Student: A valine in a loop of the target offers a binder both a greasy side chain and a backbone to hydrogen-bond with, right beside a helical surface. The target is a metal-binding protein from Archaeoglobi, possibly one domain of it, and the binder is a nanobody.

Target sequence: MQKEEVVVLHLVLFHVKRILEEAGIANGHFRAYENLGISPVNINRSKSDHKKAVLLLCKGIAEVFRTNQAKLLQNPRIKESIEMAKIIAH

Starting nanobody: QVQLQESGGGLVQPGGSLRLSCAASGSISSYIAVGWYRQAPGKQREPVAISAFGVITDYAEPVKGRFTISRDNAQNKVYLQMNSLKPEDTAVYYCWLYPLERREDSWGQGTQVTVSS

Folding the sequences together gives this model.
Amino acid sequence: MQKEEVVVLHLVLFHVKRILEEAGIANGHFRAYENLGISPVNINRSKSDHKKAVLLLCKGIAEVFRTNQAKLLQNPRIKESIEMAKIIAH
Amino acid sequence: QVQLQESGGGLVQPGGSLRLSCAASGSISSYIAVGWYRQAPGKQREPVAISAFGVITDYAEPVKGRFTISRDNAQNKVYLQMNSLKPEDTAVYYCWLYPLERREDSWGQGTQVTVSS
Repeated sequence: MQKEEVVVLHLVLFHVKRILEEAGIANGHFRAYENLGISPVNINRSKSDHKKAVLLLCKGIAEVFRTNQAKLLQNPRIKESIEMAKIIAH
Repeated sequence: QVQLQESGGGLVQPGGSLRLSCAASGSISSYIAVGWYRQAPGKQREPVAISAFGVITDYAEPVKGRFTISRDNAQNKVYLQMNSLKPEDTAVYYCWLYPLERREDSWGQGTQVTVSS
């Protein structure tokens, strides 16, 4: 993936994190991501830094899904974000 | 190769507002993301705002709650609404589009914003 594609994927997954936080089910699963200190707007950070952020977001999202799967798969905002991510990832 | 031209900058008093525009030489409807960055004299470029899919945004901490990024695909334009401007916002502002296959260095010449009493 090009750096720009990684940055946009980072932004989409960051949006999913915000949805989970608003729903009150993030449960600390994004602490490793938050400790990395990288935000999607930080386009000046390296492609490698954005890839690390994406990986940590995926791990956090997977952990939330493991305990909340049925609720999350029916959430329209989550469904829309998944479609956005598919567009980026090819 | 899409060319970008920024406009709408100028001199404004602290607390004032400006709306920056970024005109693209071609259609922007195929670009998933748009953004702005700025560069003050003697400083490195810093990020300001990014938007994807017209609804997902992120802002740098110094501008959160004051700046709003938007786009108009019909006019092939990107906007940055800047409210409650501060002297620290003085910089040349550049827009960018995320073409999935584009290289850097196609950025415009920018538009100067000066916030001074």

Tutor: That valine is target V41, numbering each chain sequentially, without an antibody scheme. Binder P47, I50 and D58 meet it, while F53 and I56, in the binder's CDR2 loop, lie against the helices. Every structure and binding effect we discuss is predicted rather than measured.

Student: What happens in the first trial, with I56->Y in CDR2 and L100->V in CDR3?

Tutor: The pair is strongly disfavored by the calculation, so the starting design stays. I56 rests against target L11, V12, H15 and M84, while L100 has no steady contact. The variant cannot be placed reliably. Tyrosine may be too bulky for that spot, though the two changes are not separated.

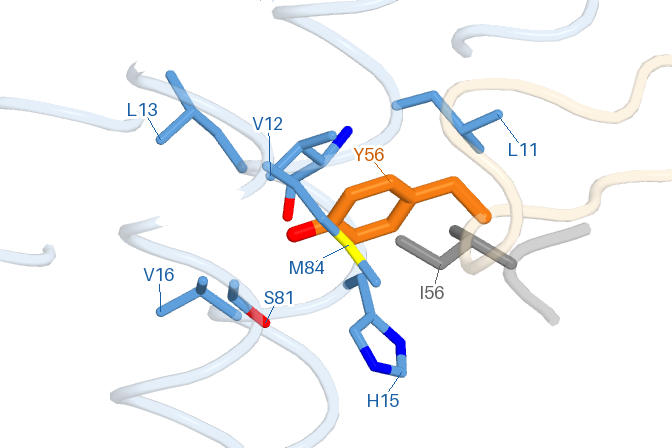
I56->Y laid onto the earlier pose, with the old side chain gray, the new one orange, and target residues including L11, H15 and M84 blue. Only one of the repeated predictions is pictured each time, with dashes for its possible hydrogen bonds; some don't hold up in repeat predictions, and the text doesn't count them.

Student: What about V55->D in CDR2, with Y98->F and D105->Q in CDR3?

Tutor: The calculation favors them, and all three carry forward. Position 55 gives up a faint touch on target M84, and 105 has no steady contact either way. Without its hydroxyl, the ring at 98 keeps target E4 but loses V8. These contacts don't explain the gain.

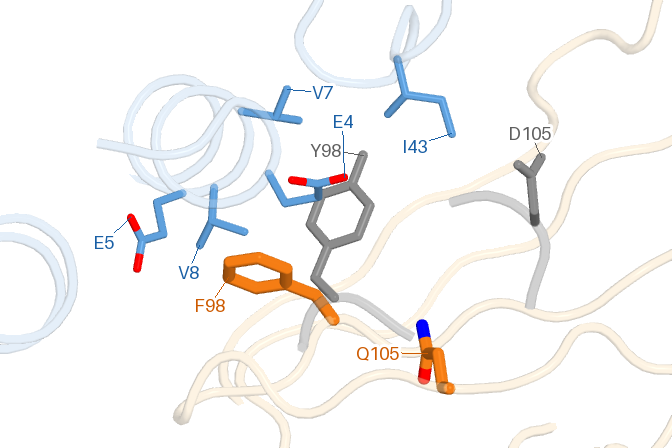
Y98->F and D105->Q, with target E4, V7, V8 and I43.

Student: And S51->G with D58->N, both in CDR2?

Tutor: The calculation has no real preference, so neither is kept. Position 51 grazes target L11 either way. N58 retains target P40 and the hydrogen bond to the V41 backbone, but loses F14 and the bond to S39. Binder F53 also loses contacts, while D55 gains a salt bridge to target R77, which may compensate.

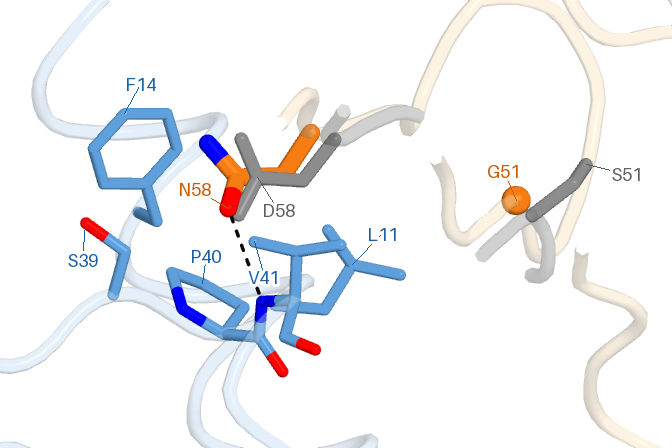
D58->N and S51->G, with target L11, F14, S39, P40 and V41.

Student: How do T57->A in CDR2 and E101->R in CDR3 fare?

Tutor: They are favored, giving a new best design so far. Position 57 bonds to target R18 through its backbone, which alanine preserves. R101 now brushes target E5, I87, I88 and H90, and binder L100 settles against E5. A positive charge plausibly suits that glutamate better than a negative one, but neither change is tested alone.

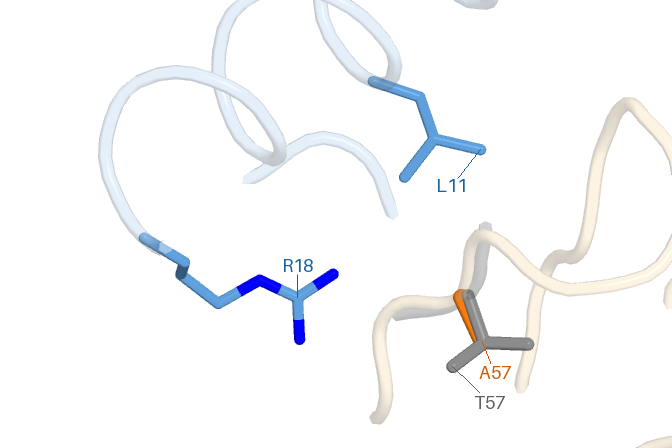
T57->A, with target L11 and R18.

Student: What follows from I32->V in CDR1 and F53->L in CDR2?

Tutor: This trial is disfavored and set aside. Position 32 keeps target V8. However, F53 spans target V12, M84 and I88, whereas leucine reaches only M84. The broad ring probably covers this hydrophobic patch better.

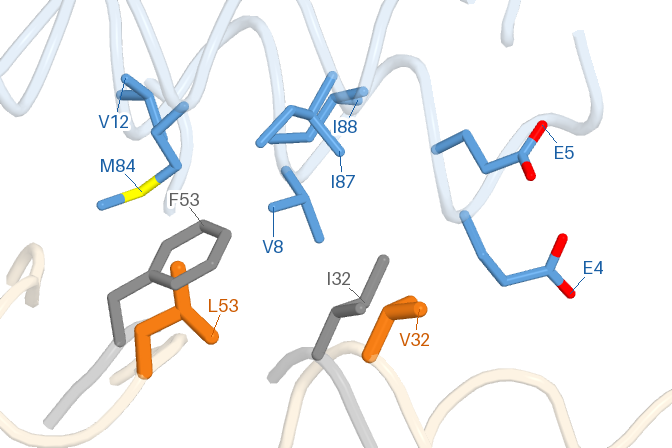
F53->L and I32->V, with target V8, V12, M84 and I88.

Student: Suppose the changes are A33->V, I56->A and W96->H, one in each CDR.

Tutor: The calculation strongly disfavors them. V33 gains contact with target V8 and L11, but A56 keeps only H15, letting go of L11 and M84. H96 loses the tryptophan's contact with target I43. Shrinking two hydrophobic side chains seems to cost more than the new contacts repay.

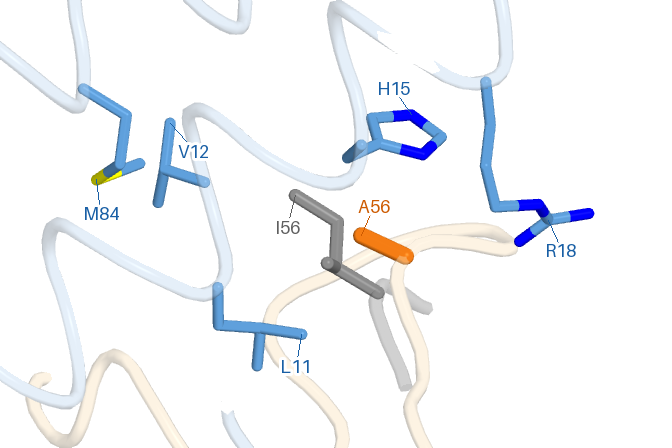
I56->A, with target L11, H15 and M84.

Student: What about A52->T in CDR2 with F98->I?

Tutor: That pair is disfavored. T52 sits more firmly against target L11, but I98 keeps only E4, where phenylalanine also reaches V7 and I43. Binder F53 slips from target V12 and I88 too. Either the shorter reach at 98 or added bulk beside F53 could be responsible.

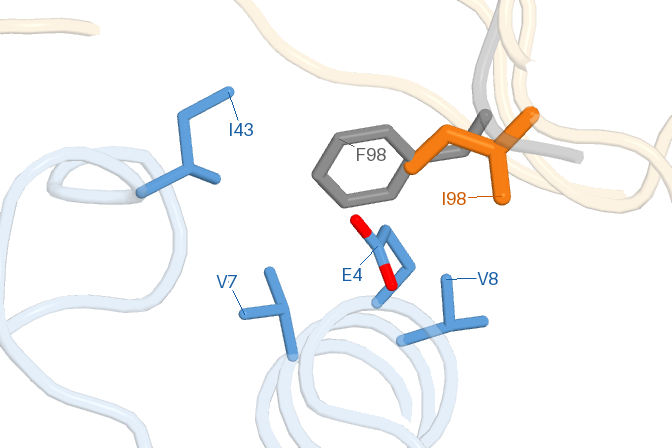
F98->I, with target E4, V7, V8 and I43.

Student: And F98->Y, R101->D and R102->L, all in CDR3?

Tutor: Against the best design so far, they are disfavored. Y98 holds target E4 but loses V7 and I43. D101 lacks arginine's light contacts, binder L100 leaves target E5, and 102 has no steady partner before or after. Aspartate may be repelled by E5, and the hydroxyl may suit its hydrophobic neighbors poorly.

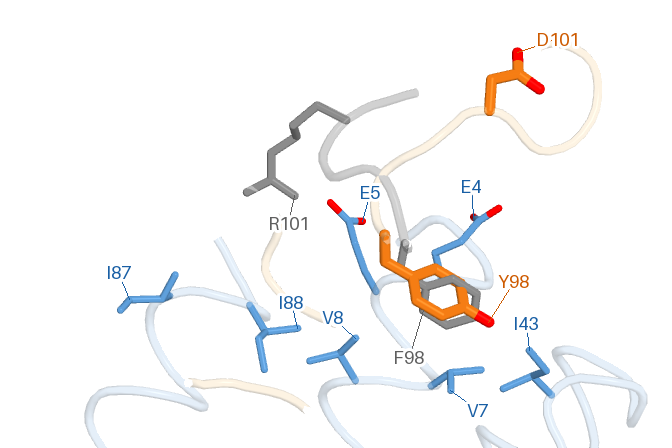
F98->Y and R101->D, with target E4, E5, V7, I43 and I88.

Student: What do I32->W, F53->W and D58->F do?

Tutor: They are strongly disfavored by the calculation, and no dependable binding pose emerges. Phenylalanine cannot make the aspartate's side-chain hydrogen bonds to the target loop, and the tryptophans may crowd target V8 and the M84 patch. Without a pose, that remains chemical inference.

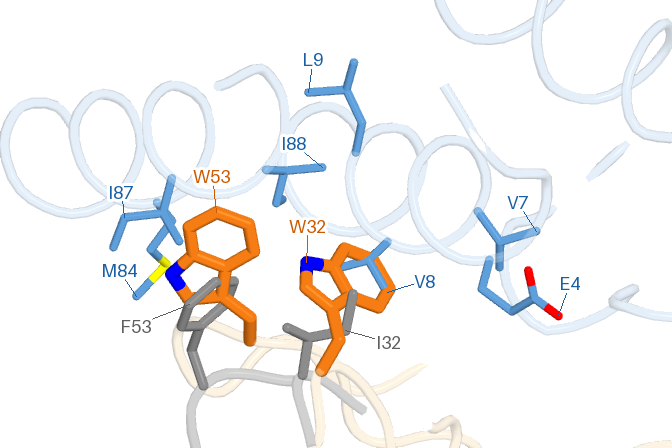
F53->W and I32->W laid onto the earlier pose, with target V8, M84, I87 and I88.

Student: How about D58->N with R101->A?

Tutor: The calculation strongly disfavors this pair too, and cannot settle on a placement. Beforehand, D58 bonds to target S39 and V41, and R101 lies near target E5. Since N58 is tolerated alongside S51->G in an earlier design, the loss of arginine, or the combination, may be what matters.

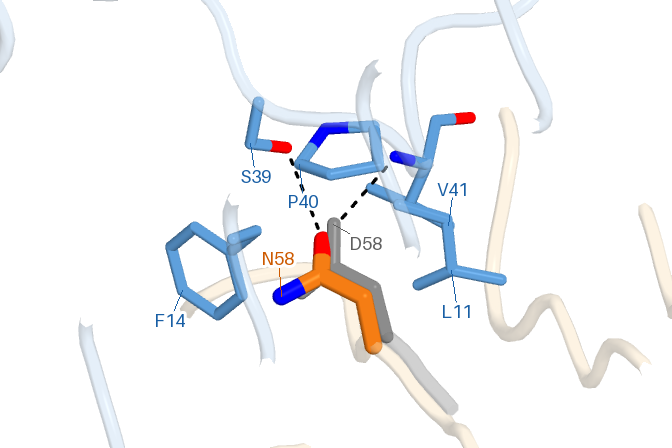
D58->N, with target S39, P40 and V41.

Student: What comes of I32->V with I50->A in CDR2?

Tutor: It is strongly disfavored. V32 still meets target V8. I50 bridges target L11 on the helix and V41 in the loop, and alanine scarcely reaches either. Binder L100 also loses target E5. A gap in the middle of the interface is the likely cause, although V32 may contribute.

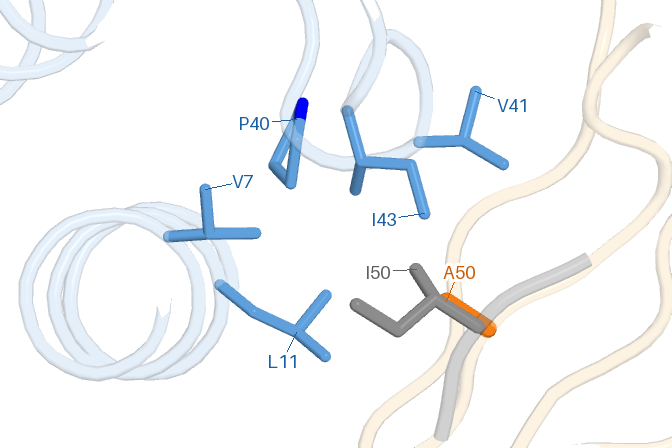
I50->A, with target L11, P40 and V41.

Student: And I56->G and Y59->F in CDR2, with R102->H?

Tutor: Together they are strongly disfavored by the calculation. Glycine, having no side chain, only skims target L11 and H15 and loses M84, while binder F53 comes away from target V12 and I88. Position 59 still grazes target V41 and 102 still has no steady contact, so suspicion falls on the space left at 56.

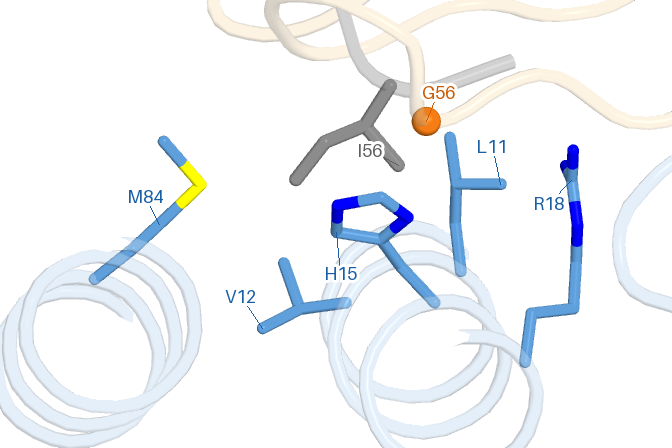
I56->G, with target L11, V12, H15 and M84.

Student: Where does F53->Y with R101->H land?

Tutor: The calculation disfavors it. Y53 keeps target M84 but trades V12 and I88 for E80, perhaps because its hydroxyl prefers polar surroundings. H101 has no steady contact, and binder I56 and F98 each lose some packing, so the cost could be shared.

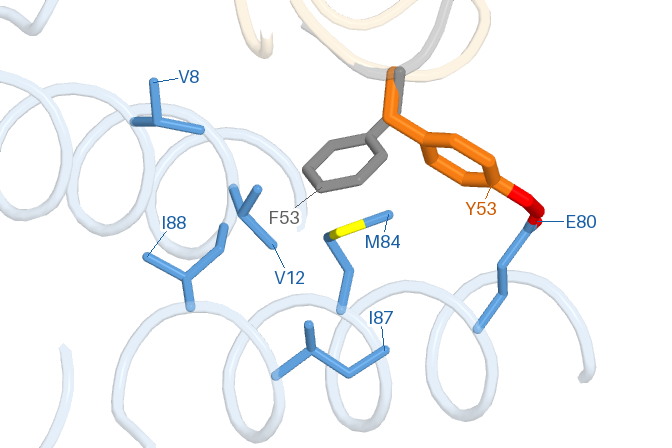
F53->Y, with target V12, E80, M84 and I88.

Student: What about D58->E with F98->Q?

Tutor: These changes are disfavored. The longer E58 forms a salt bridge with target R18 and touches F14 and V41, but gives up the hydrogen bonds to S39 and V41. Q98 keeps target E4 while losing V7 and I43. A new salt bridge apparently doesn't make up for the lost loop bonds and ring.

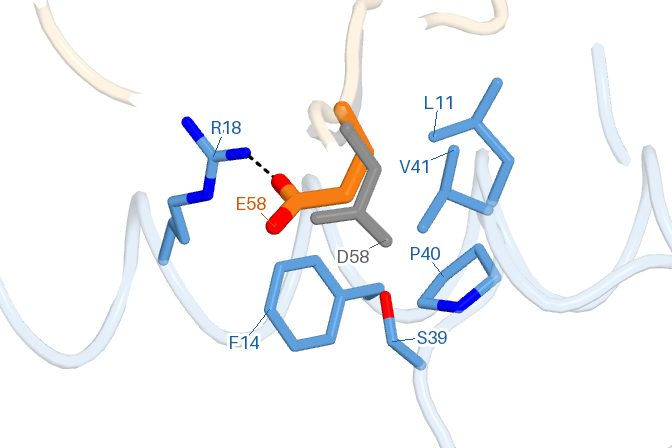
D58->E, with target F14, R18, S39 and V41.

Student: How do P99->D and E104->R in CDR3 turn out?

Tutor: They are favored by the calculation and join the best design so far. P99 only grazes target E4, and neither new side chain has a steady contact. Elsewhere, binder framework Y37 gains a hydrogen bond to the target V41 backbone and contact with I43. Binder F98 exchanges target V7 and I43 for E5, and binder I32 leaves target V8. The benefit may be indirect, through a reshaped CDR3.

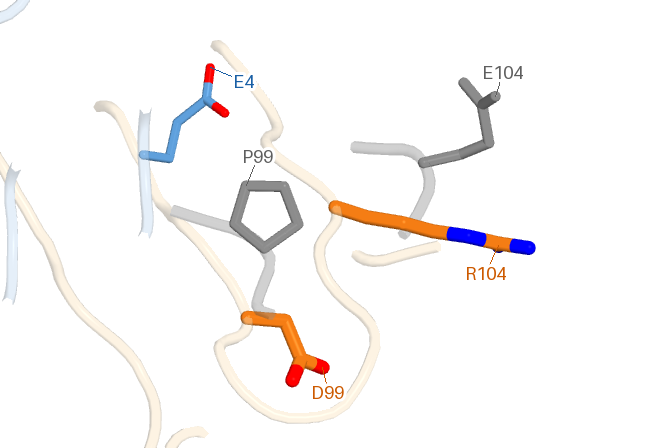
P99->D and E104->R, with target E4.

Student: And A52->S with L100->Y?

Tutor: The calculation strongly disfavors them. L100 sits between target V8 and I88, whereas tyrosine lies against M84, I87 and I88, and S52 moves closer to target L11. The whole binder shifts, and its Y37 and P47 lose their contacts with target V41. The larger ring may lever the framework out of position.

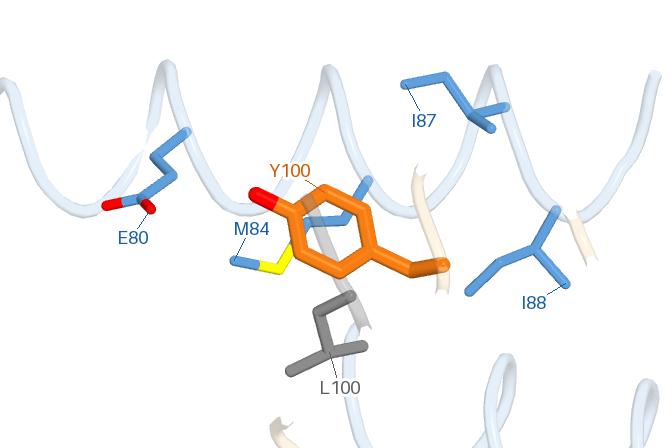
L100->Y, with the old binder laid onto the new pose, and target M84, I87 and I88.

Student: What happens with I56->L and D58->S?

Tutor: This trial is strongly disfavored, with no trustworthy pose to inspect. Leucine branches differently from isoleucine and may fit target L11, H15 and M84 poorly. Serine may be too short to bond with both S39 and V41 in the target loop. Either could be responsible.

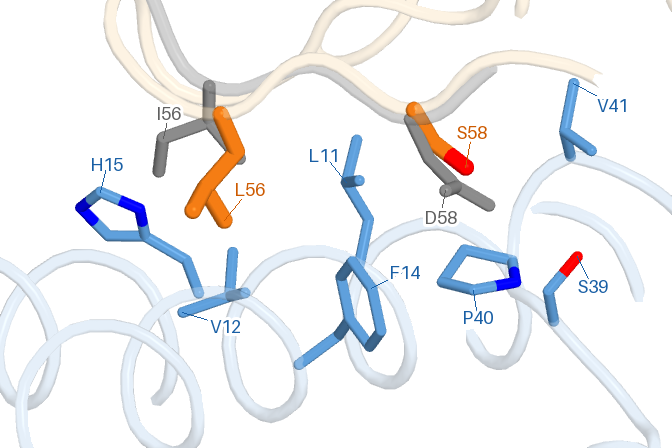
D58->S and I56->L laid onto the earlier pose, with target L11, H15, S39 and V41.

Student: And I56->V with A57->R?

Tutor: They are neither favored nor disfavored, so the best design so far stands. Valine, branched at the same carbon as isoleucine, keeps target L11, H15 and M84. By now A57 only brushes target L11 and R18, and R57 restores the backbone hydrogen bond to R18 without evident gain.

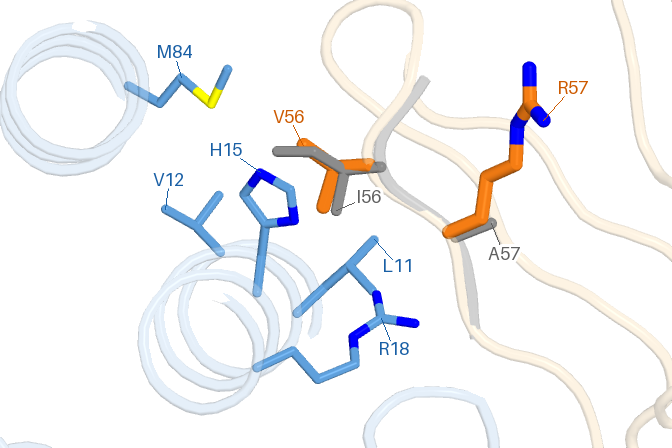
I56->V and A57->R, with target L11, H15, R18 and M84.

Student: Which design is best overall?

Tutor: The one carrying V55->D, T57->A, Y98->F, P99->D, E101->R, E104->R and D105->Q. The calculation strongly favors it over the start, and its interface is predicted with confidence.

Final nanobody: QVQLQESGGGLVQPGGSLRLSCAASGSISSYIAVGWYRQAPGKQREPVAISAFGDIADYAEPVKGRFTISRDNAQNKVYLQMNSLKPEDTAVYYCWLFDLRRRRQSWGQGTQVTVSS

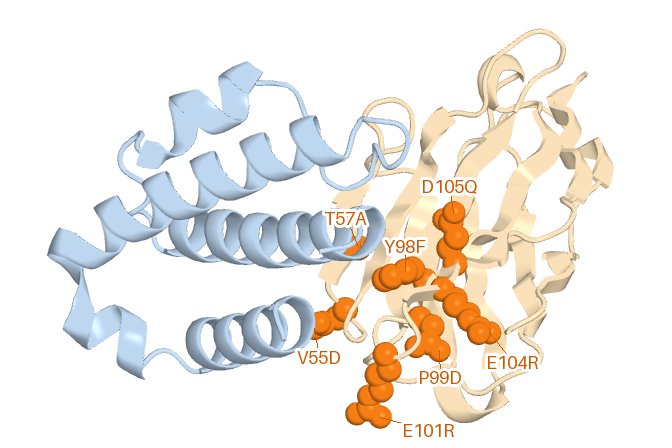
The whole final complex, with the target pale blue, the binder pale orange, and side chains that differ from the start as orange spheres.

Student: So what does this target want from a binder?

Tutor: The predictions favor a closely fitted hydrophobic core in CDR2. That means I50 bridging target L11 and V41, F53 across target V12, M84 and I88, and isoleucine or valine at 56 against target L11, H15 and M84. At the target loop, they favor D58 bonding to S39 and the V41 backbone, with binder Y37 also bonding to V41, and binder W96 and W107 covering target I43.

In CDR3, they favor F98 against target Q2, E4 and E5, and L100 against target V8 and I88. Positive charge seems to suit this acidic stretch, where binder R103 forms a salt bridge with target E5. The gains all come from grouped changes around a preserved core, so no single change earns the credit.

The designs to avoid, by these predictions, are those that hollow out 50 or 56, put tyrosine or leucine at 56, replace the phenylalanine at 53 or 98, enlarge 100 to tyrosine, or give up both loop hydrogen bonds at 58.